# Antibody recognition of a DJ-1/PfpI family protein

The target was a DJ-1/PfpI family protein from Paenibacillus odorifer.

Target sequence: MRKEVLMFLSNGYADWESGYISAELNKPESEYKVSTVALTSDNVKSMGGFTVVPDYTIDSLPAQYEMLILIGGTGWKDNSAITPVIEKCLQESVPIAAICDATTFFG

Starting antibody Fv, with heavy (HC) and light (LC) chains each numbered sequentially: VH: QVQLQQSGTELMRPGASVKISCKAFGYTSTSRLMNWMKQRPGQGLDWIGYINLYDGRSTNNRKFKGKATLTVDRSSSTAYMELSSLTSEDSAVYYCARANGYTNAFAYWGQGTLVTVSA VL: DIVLTQSPTYLAVSLGQRATISCRASESVSVGEYSYMHWYQQKPGQPPKLLIYRASKLQSGIPARFSGSGSRTDFTLTINPVETDDVATYYCQQSLKSPDTFGSGTKLEIK

The predicted pose of the binder on its target:
């Protein structure tokens, strides 16, 4: 059973950040699979104009996952509802990676 | 499903220390945190703190700092809580509990350990 | 610390009727659309039993006659219809801000 990595996406997310990571981790030979998470069930629009249907919302997260990846992009101050999820990951010792604009959230 | 088994009733004298245990059994699709709660007779619940069963890091409610010390034996998935310098105020039922997944809603509870401190 | 005030402290309800229990938080326990308020039932000699999590989500194995609602600072647990098995004390709990805190409890009786 492949280990699940969660990738948090919000409107305006950076396609190149998410695309490279998900493509690499989702290779058939990988021990991992990447699933997408958003604040709500609404579709998420990328900076590049793609529309993504999230696999999870923060209401429906899987019981266990190996890592939370925060993808950068525009409007990161609007993602305050992810804060309790981030704090829980820290408490649970689940690794968090933050990329580009997502790093400003930890300021 | 997770089952939590706590150690038995403790009858203690003032000034002593007591160490109670909580052992987790079963498959865990649950939080790595073992939480502890205190409930005095006829009263509500106080959250004492948690310990991460994975790495042993703990956080205590400041209300219990210096009173309760949380430890874990990671090889046996057994959490311990030591109560020091016991007084009658420490007489209570103590519960361990775990959330289901990464919510802090406690879905799994131990049966409770009664600690009685008598003069 | 976030203080949770439950009302009423004691509630007597006729069998088959609706029971409504309120929990008010001293600060918002919601972020965005998500509320970090949970409800428990406790019978004498037993540990608490989770009924409702995140304000409105029914825990697995709990009868549908239990429901929750509310947001920010005002939350409600509803039991409809009340059955004899529901005689217990009910607690709310918030998990947004450390330390986690519980309400003072509401004792439900059948009149």
């Amino acid at each position: 059973m492949r280990k699940e990595v969660l990738m948090f996406l919000s409107n305006g997310y950076a396609d190149w950040e998410s695309g490279y990571i998900s493509a690499e981790l989702n290779k058939p030979e990988s021990e991992y699979k990447v699933s997408t998470v958003a604040l709500t069930s609404d579709n998420v629009k990328s900076m590049g104009g793609f529309t993504v249907v999230p696999d999870y919302t923060i209401d429906s997260l899987p019981a266990q996952y190996e890592m939370l990846i925060l993808i950068g992009g525009t409007g990161w101050k609007d993602n305050s509802a992810i804060t309790p999820v981030i704090e829980k990951c820290l408490q649970e010792s689940v690794p968090i990676a933050a990329i580009c604009d997502a790093t400003t959230f930890f300021g | 499903q997770v089952q939590l088994q706590q150690s038995g009733t403790e009858l203690m004298r003032p000034g002593a220390s007591v160490k109670i245990s909580c052992k987790a059994f079963g498959y865990t699709s649950t939080s790595r945190l073992m939480n502890w709660m205190k409930q005095r007779p006829g009263q509500g619940l106080d959250w004492i703190g948690y310990i991460n069963l994975y790495d042993g890091r703990s956080t205590n409610n400041r209300k219990f700092k210096g009173k309760a010390t949380l430890t874990v034996d990671r090889s046996s998935s057994t959490a311990y809580m030591e109560l020091s310098s016991l007084t009658s105020e420490d007489s209570a039922v103590y519960y361990c509990a775990r959330a289901n997944g990464y919510t802090n809603a406690f879905a799994y509870w131990g049966q409770g350990t009664l600690v009685t401190v008598s003069a | 610390d976030i203080v949770l005030t439950q009302s009423p402290t004691y509630l007597a309800v006729s069998l088959g009727q609706r029971a409504t229990i309120s929990c008010r938080a001293s600060e918002s326990v919601s972020v965005g659309e998500y509320s970090y308020m949970h409800w428990y039932q406790q019978k004498p000699g037993q540990p608490p039993k989770l009924l409702i999590y995140r304000a409105s989500k029914l825990q697995s194995g709990i009868p549908a006659r239990f429901s929750g609602s509310g947001s920010r600072t005002d939350f409600t647990l509803t039991i409809n219809p009340v059955e004899t098995d529901d005689v217990a004390t009910y607690y709310c709990q918030q998990s947004l801000k450390s330390p986690d805190t519980f309400g003072s409890g509401t004792k439900l009786e059948i009149k």

All structures and binding changes described here came from computation, and none was checked by experiment.

## 1. HC position 104

Replacing HC asparagine 104 with aspartate, in CDR-H3, improved predicted binding. The asparagine had only grazed target Lys88, whereas the aspartate formed a salt bridge with it. Adding a complementary charge with little change in size probably explained the gain, although HC Thr28 lost a backbone hydrogen bond to target Gln64. This variant became the best design so far.

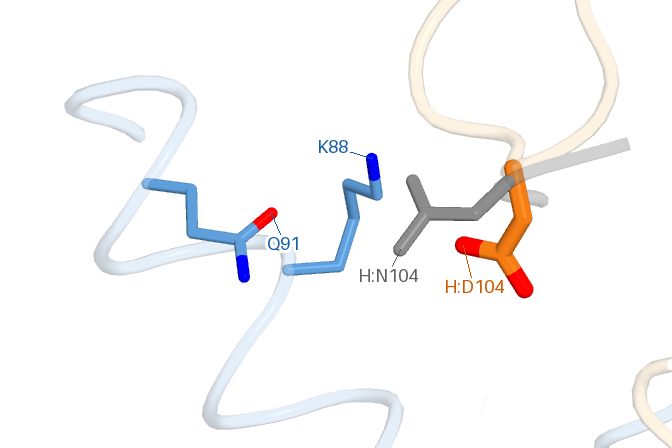
HC asparagine 104 (gray) to aspartate (orange), with target Lys88 and Gln91 (blue). Here and below, any dashes link polar atoms that lie close in one sampled model; the text goes by what most predictions agree on, which may be fewer bonds.

## 2. LC positions 34 and 54

With LC tyrosine 34 changed to threonine and LC arginine 54 to lysine, the modelled interaction got stronger. In CDR-L1, the tyrosine had hydrogen-bonded to the target's Leu39 backbone and lain against its Ile58 and Asp59; the smaller threonine hydrogen-bonded to Asp59. In CDR-L2, the lysine gave up the arginine's salt bridge to that aspartate. These contacts did not readily explain the gain. Both replacements were carried forward.

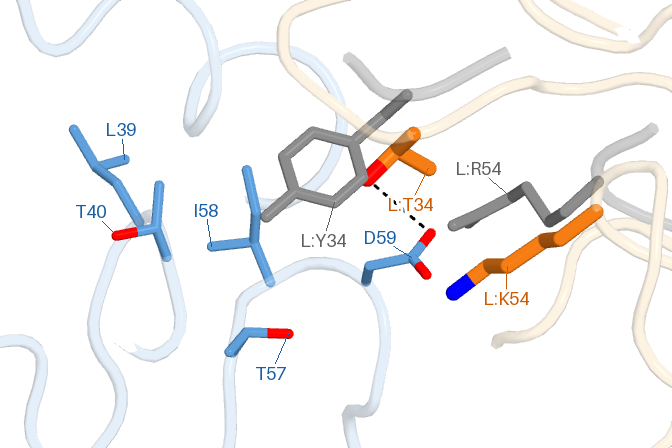
LC tyrosine 34 to threonine and arginine 54 to lysine, with target Leu39, Ile58 and Asp59.

## 3. HC position 50 and LC position 36

Changing HC tyrosine 50 to valine and LC tyrosine 36 to alanine was strongly disfavored by the calculation. The rings had rested against target Gln91 and Pro84, respectively, and neither shorter side chain kept a lasting contact. LC Val31 also lost its hold on target Ala81 and Pro84, suggesting poorer coverage of this helical surface. The pair was discarded.

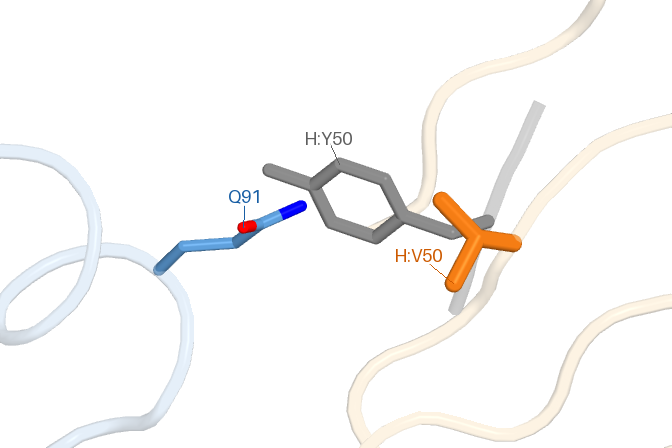
HC tyrosine 50 to valine, with target Gln91.

## 4. HC positions 55 and 102, LC position 54

This variant changed HC aspartate 55 to serine, HC tyrosine 102 to alanine and LC lysine 54 to threonine. Predicted binding was greatly reduced. HC Tyr102 had nestled among target Gln64, Tyr65, Glu92 and Val94, with a backbone hydrogen bond to Ala63; alanine preserved almost none of this. HC Ser55 lost the hydrogen bond to target Ser93, and LC Thr54 made no persistent contact. Losing the ring was a plausible cause, but was not tested alone. None was kept.

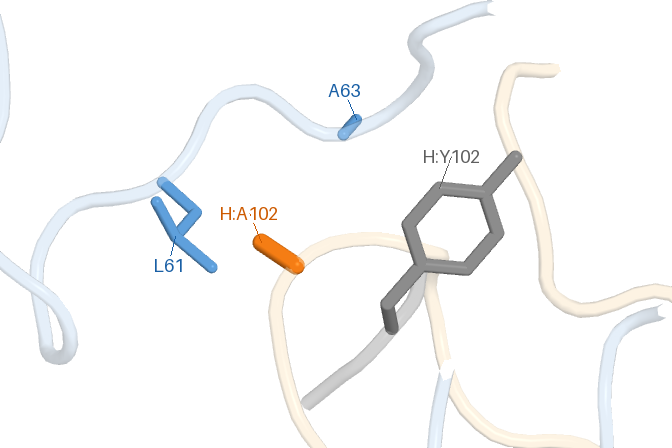
HC tyrosine 102 to alanine, with target Leu61 and Ala63 and the earlier binder superimposed on the new pose.

## 5. LC position 31

Replacing LC valine 31 with tryptophan made the antibody less likely to bind, by the model. The indole retained contact with target Ala81 and Pro84 and added a hydrogen bond to the Ser80 backbone. However, LC Leu96 lost contact with that proline, so the rigid ring may have disturbed the surrounding fit. Valine stayed.

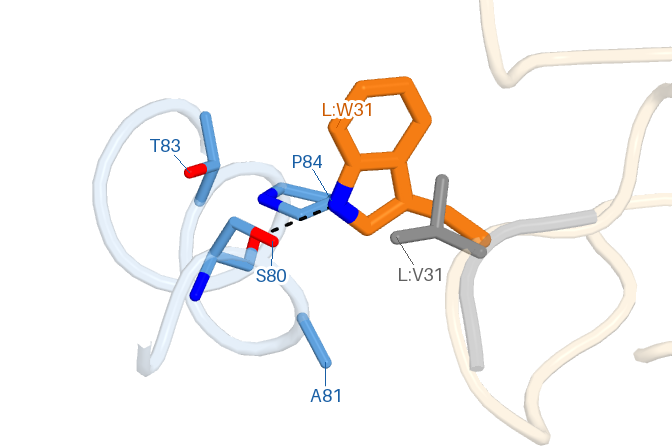
LC valine 31 to tryptophan, with target Ser80, Ala81 and Pro84.

## 6. HC positions 55 and 104

When HC aspartate 55 became leucine and HC aspartate 104 became serine, the modelled interaction got much weaker. No reliable arrangement of the complex emerged, so new contacts could not be assigned. Chemically, leucine could not reproduce the hydrogen bond to target Ser93, nor serine the salt bridge to target Lys88. Both aspartates were retained.

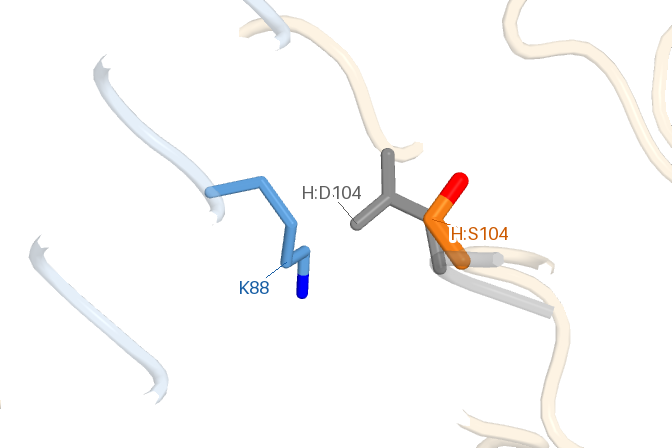
HC aspartate 104 to serine, with target Lys88 and the variant superimposed on the earlier pose.

## 7. HC position 33 and LC position 34

The calculation heavily disfavored HC leucine 33 to lysine combined with LC threonine 34 to histidine. The leucine had leaned against target Gln91 and Glu92. Lysine hydrogen-bonded to the glutamine but brought positive charge close to target Lys88. The histidine hydrogen-bonded to target Asp59 and the Leu39 backbone. Repulsion, or the added bulk in LC, may have outweighed the new bonds. Neither replacement was adopted.

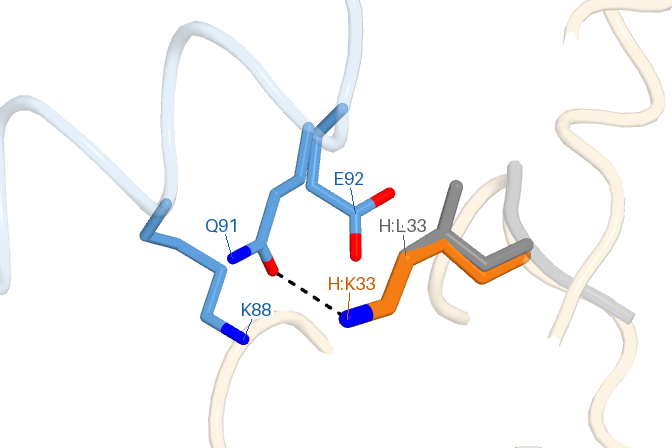
HC leucine 33 to lysine, with target Lys88, Gln91 and Glu92.

## 8. HC position 101

Replacing HC glycine 101 with phenylalanine sharply reduced predicted binding. Glycine had scarcely met the target, while the ring lay against its Ala63, Gln64, Glu92 and Val94. Yet neighboring HC Tyr102 lost its backbone hydrogen bond to target Ala63. Glycine's small size or flexibility probably let CDR-H3 approach closely, and it was kept.

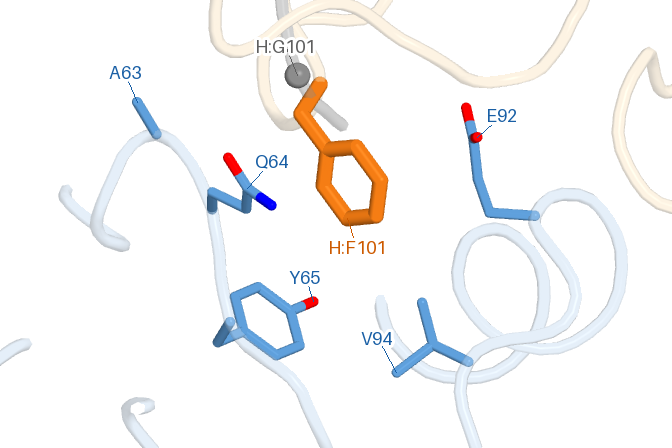
HC glycine 101 to phenylalanine, with target Ala63, Gln64, Glu92 and Val94.

## 9. HC positions 29 and 101

Changing HC serine 29 to glutamine and HC glycine 101 to histidine weakened the modelled interaction. The glutamine loosened CDR-H1's contact with target Gln64. The histidine touched that residue and hydrogen-bonded to the target's Ala63 backbone, but the bond from HC Tyr102 to Ala63 again disappeared, apparently a poor exchange. The best design so far stood.

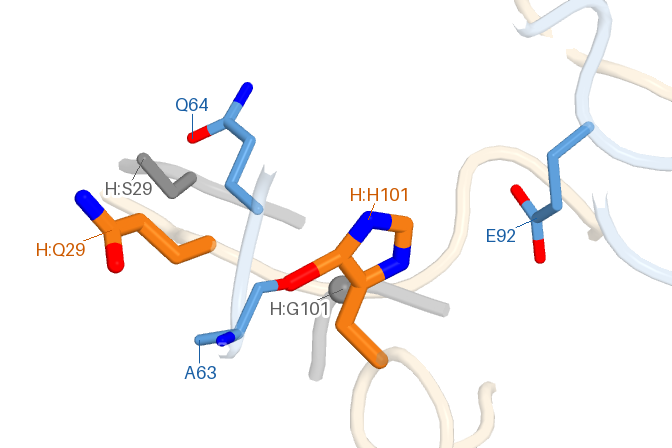
HC glycine 101 to histidine and serine 29 to glutamine, with target Ala63, Gln64 and Glu92.

## 10. HC position 101 and LC position 54

A variant with HC glycine 101 changed to threonine and LC lysine 54 to tyrosine was far less likely to bind, by the model. Even the modest threonine, resting on target Ala63, came with loss of the HC Tyr102 backbone bond. The tyrosine settled against target Asp59 while LC Thr34 lost its contacts there, so either replacement might have displaced a useful neighbor. Both were dropped.

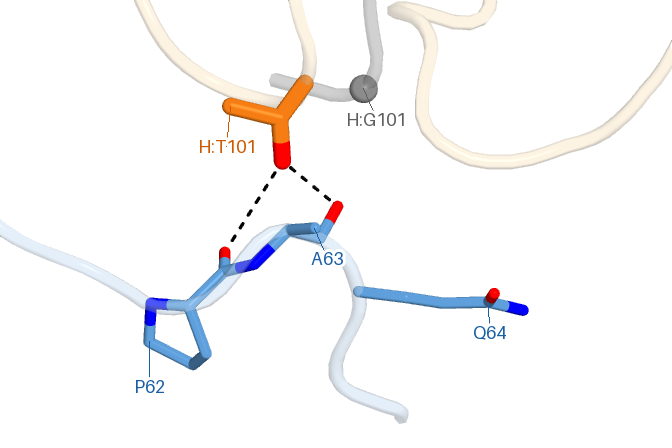
HC glycine 101 to threonine, with target Pro62, Ala63 and Gln64.

## 11. HC positions 54 and 101, LC position 34

Together, HC tyrosine 54 to arginine, HC glycine 101 to histidine and LC threonine 34 to tyrosine greatly reduced predicted binding. The arginine exchanged ring contact with target Ser93 for a hydrogen bond to its backbone. LC Tyr34 regained the bond to target Leu39 but lacked threonine's bond to Asp59. With histidine against target Ala63, the HC Tyr102 backbone bond was absent once more, a likely contributor. The variant was set aside.

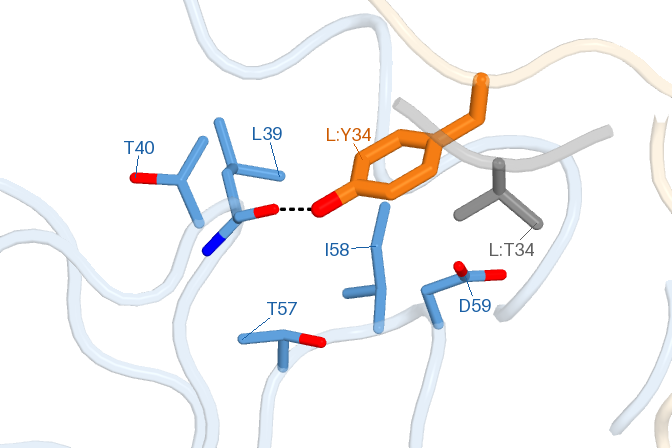
LC threonine 34 to tyrosine, with target Leu39, Ile58 and Asp59.

## 12. HC position 31 and LC position 96

The modelled interaction became much weaker with HC serine 31 changed to arginine and LC leucine 96 to valine. The arginine traded serine's hydrogen bond to target Glu92 for a salt bridge with Glu66. In CDR-L3, the shorter valine no longer held target Pro84. HC Ser29 and Tyr54 also lost contacts, suggesting that the new charge pair could not offset a looser fit. Neither replacement was retained.

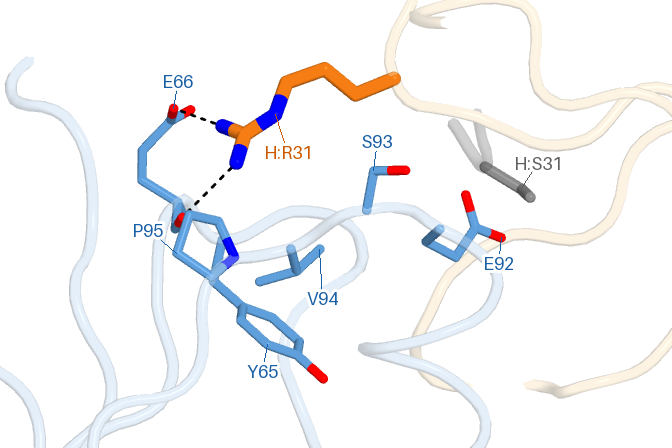
HC serine 31 to arginine, with target Glu66 and Glu92 and the earlier binder superimposed on the new pose.

## 13. HC positions 29 and 54, LC position 36

Replacing HC serine 29 with phenylalanine, HC tyrosine 54 with glutamine and LC tyrosine 36 with arginine was strongly disfavored by the calculation. Their respective contacts with target Gln64, Ser93 and Pro84 faded or vanished, as did the salt bridge from LC Lys57 to target Asp59. A charged arginine was probably a poor substitute for an aromatic face against proline. The best design so far was unchanged.

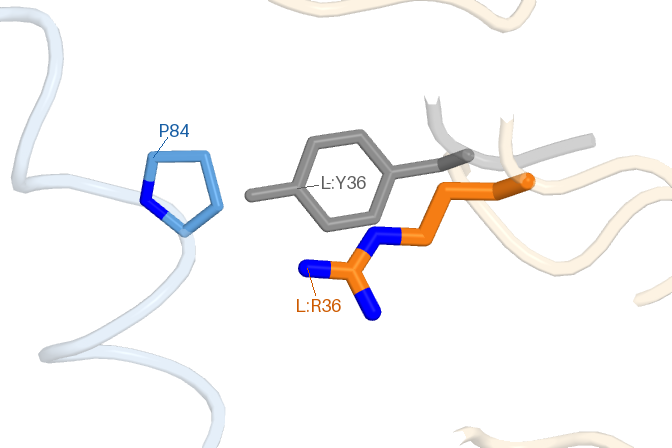
LC tyrosine 36 to arginine, with target Pro84.

## 14. HC position 103, LC positions 31 and 34

Changing HC threonine 103 to isoleucine, LC valine 31 to methionine and LC threonine 34 to valine improved predicted binding. Isoleucine maintained contact with target Ala63. Methionine reached target Ser80 as well as Ala81 and Pro84, perhaps adapting better than rigid tryptophan. Valine gave up the hydrogen bond to target Asp59 but fitted against both it and Ile58. Better nonpolar contact may have helped, though no replacement could be credited individually. All three were carried forward.

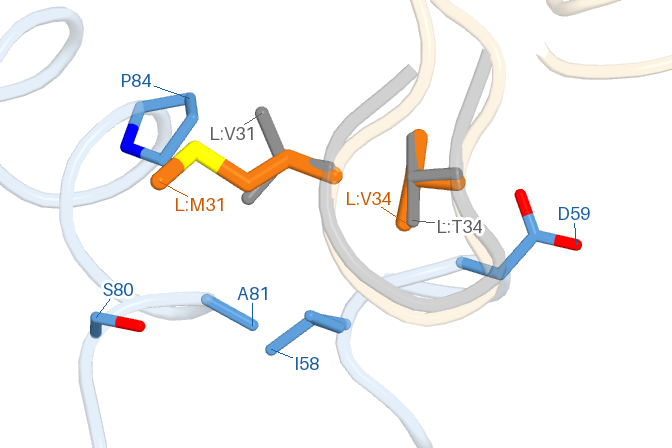
LC valine 31 to methionine and threonine 34 to valine, with target Ile58, Asp59, Ser80, Ala81 and Pro84.

## 15. HC positions 50 and 102

With HC tyrosine 50 changed to leucine and HC tyrosine 102 to tryptophan, the antibody was less likely to bind, by the model. Leucine only brushed target Gln91. Tryptophan preserved the ring's contacts and the backbone bond to target Ala63, but hydrogen-bonded to Glu92 instead of Gln64. Diminished contact at Gln91, also seen with valine, may have contributed. Both tyrosines stayed.

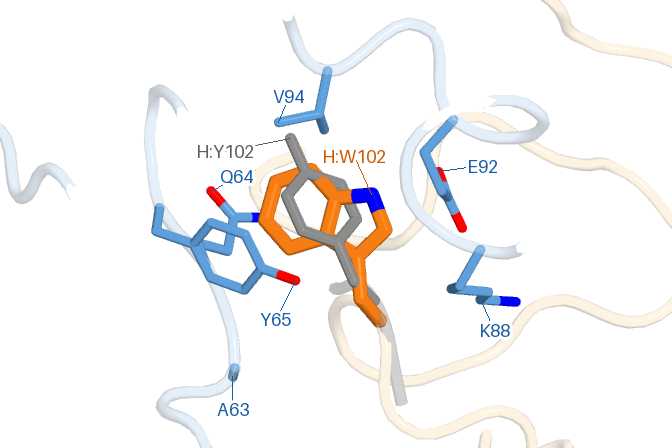
HC tyrosine 102 to tryptophan, with target Ala63, Gln64, Tyr65, Lys88, Glu92 and Val94.

## The resulting design

Variant 14 was the best overall, with a confidently modelled interface and far better predicted binding than the start. It carried HC Ile103 and Asp104, and LC Met31, Val34 and Lys54.

Final sequence: VH: QVQLQQSGTELMRPGASVKISCKAFGYTSTSRLMNWMKQRPGQGLDWIGYINLYDGRSTNNRKFKGKATLTVDRSSSTAYMELSSLTSEDSAVYYCARANGYIDAFAYWGQGTLVTVSA VL: DIVLTQSPTYLAVSLGQRATISCRASESVSMGEVSYMHWYQQKPGQPPKLLIYKASKLQSGIPARFSGSGSRTDFTLTINPVETDDVATYYCQQSLKSPDTFGSGTKLEIK

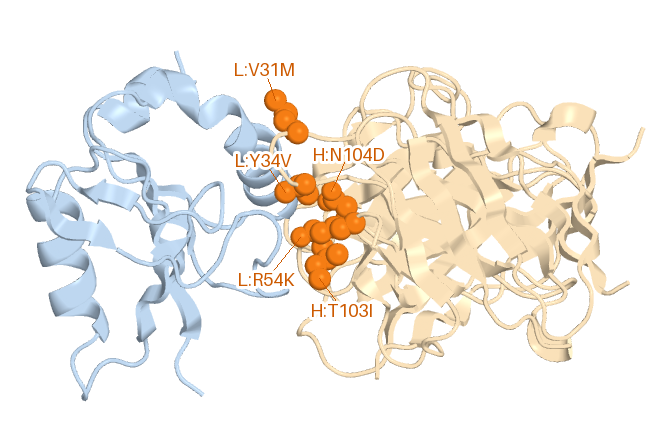
The final complex, with the target pale blue, the antibody pale orange and the replaced side chains as orange spheres.

## What the predictions favored

In CDR-H3, the predictions favored an acidic HC 104 opposite target Lys88, tyrosine at HC 102 between the target's Gln64 loop and Glu92, and glycine at HC 101. Around target Gln91, Glu92 and Ser93, the best design kept nonpolar HC Leu33, aromatic HC Tyr50 and hydrogen bonds from HC Ser31, Arg32, Asn52, Asp55 and Arg57.

Target Pro84 appeared to suit flexible LC Met31, aromatic LC Tyr36 and nonpolar LC Leu96. Near target Ile58 and Asp59, the favored variants had a small, branched residue at LC 34, with LC Lys57 supplying a salt bridge. Most of these preferences were inferred from combined replacements.

The calculations argued against any tested substitute for HC Gly101, tryptophan at LC 31, positive charge near target Lys88 and trimming the side chains that covered target Pro84 and Gln91. A new contact was generally a poor bargain when it cost a neighboring residue its own.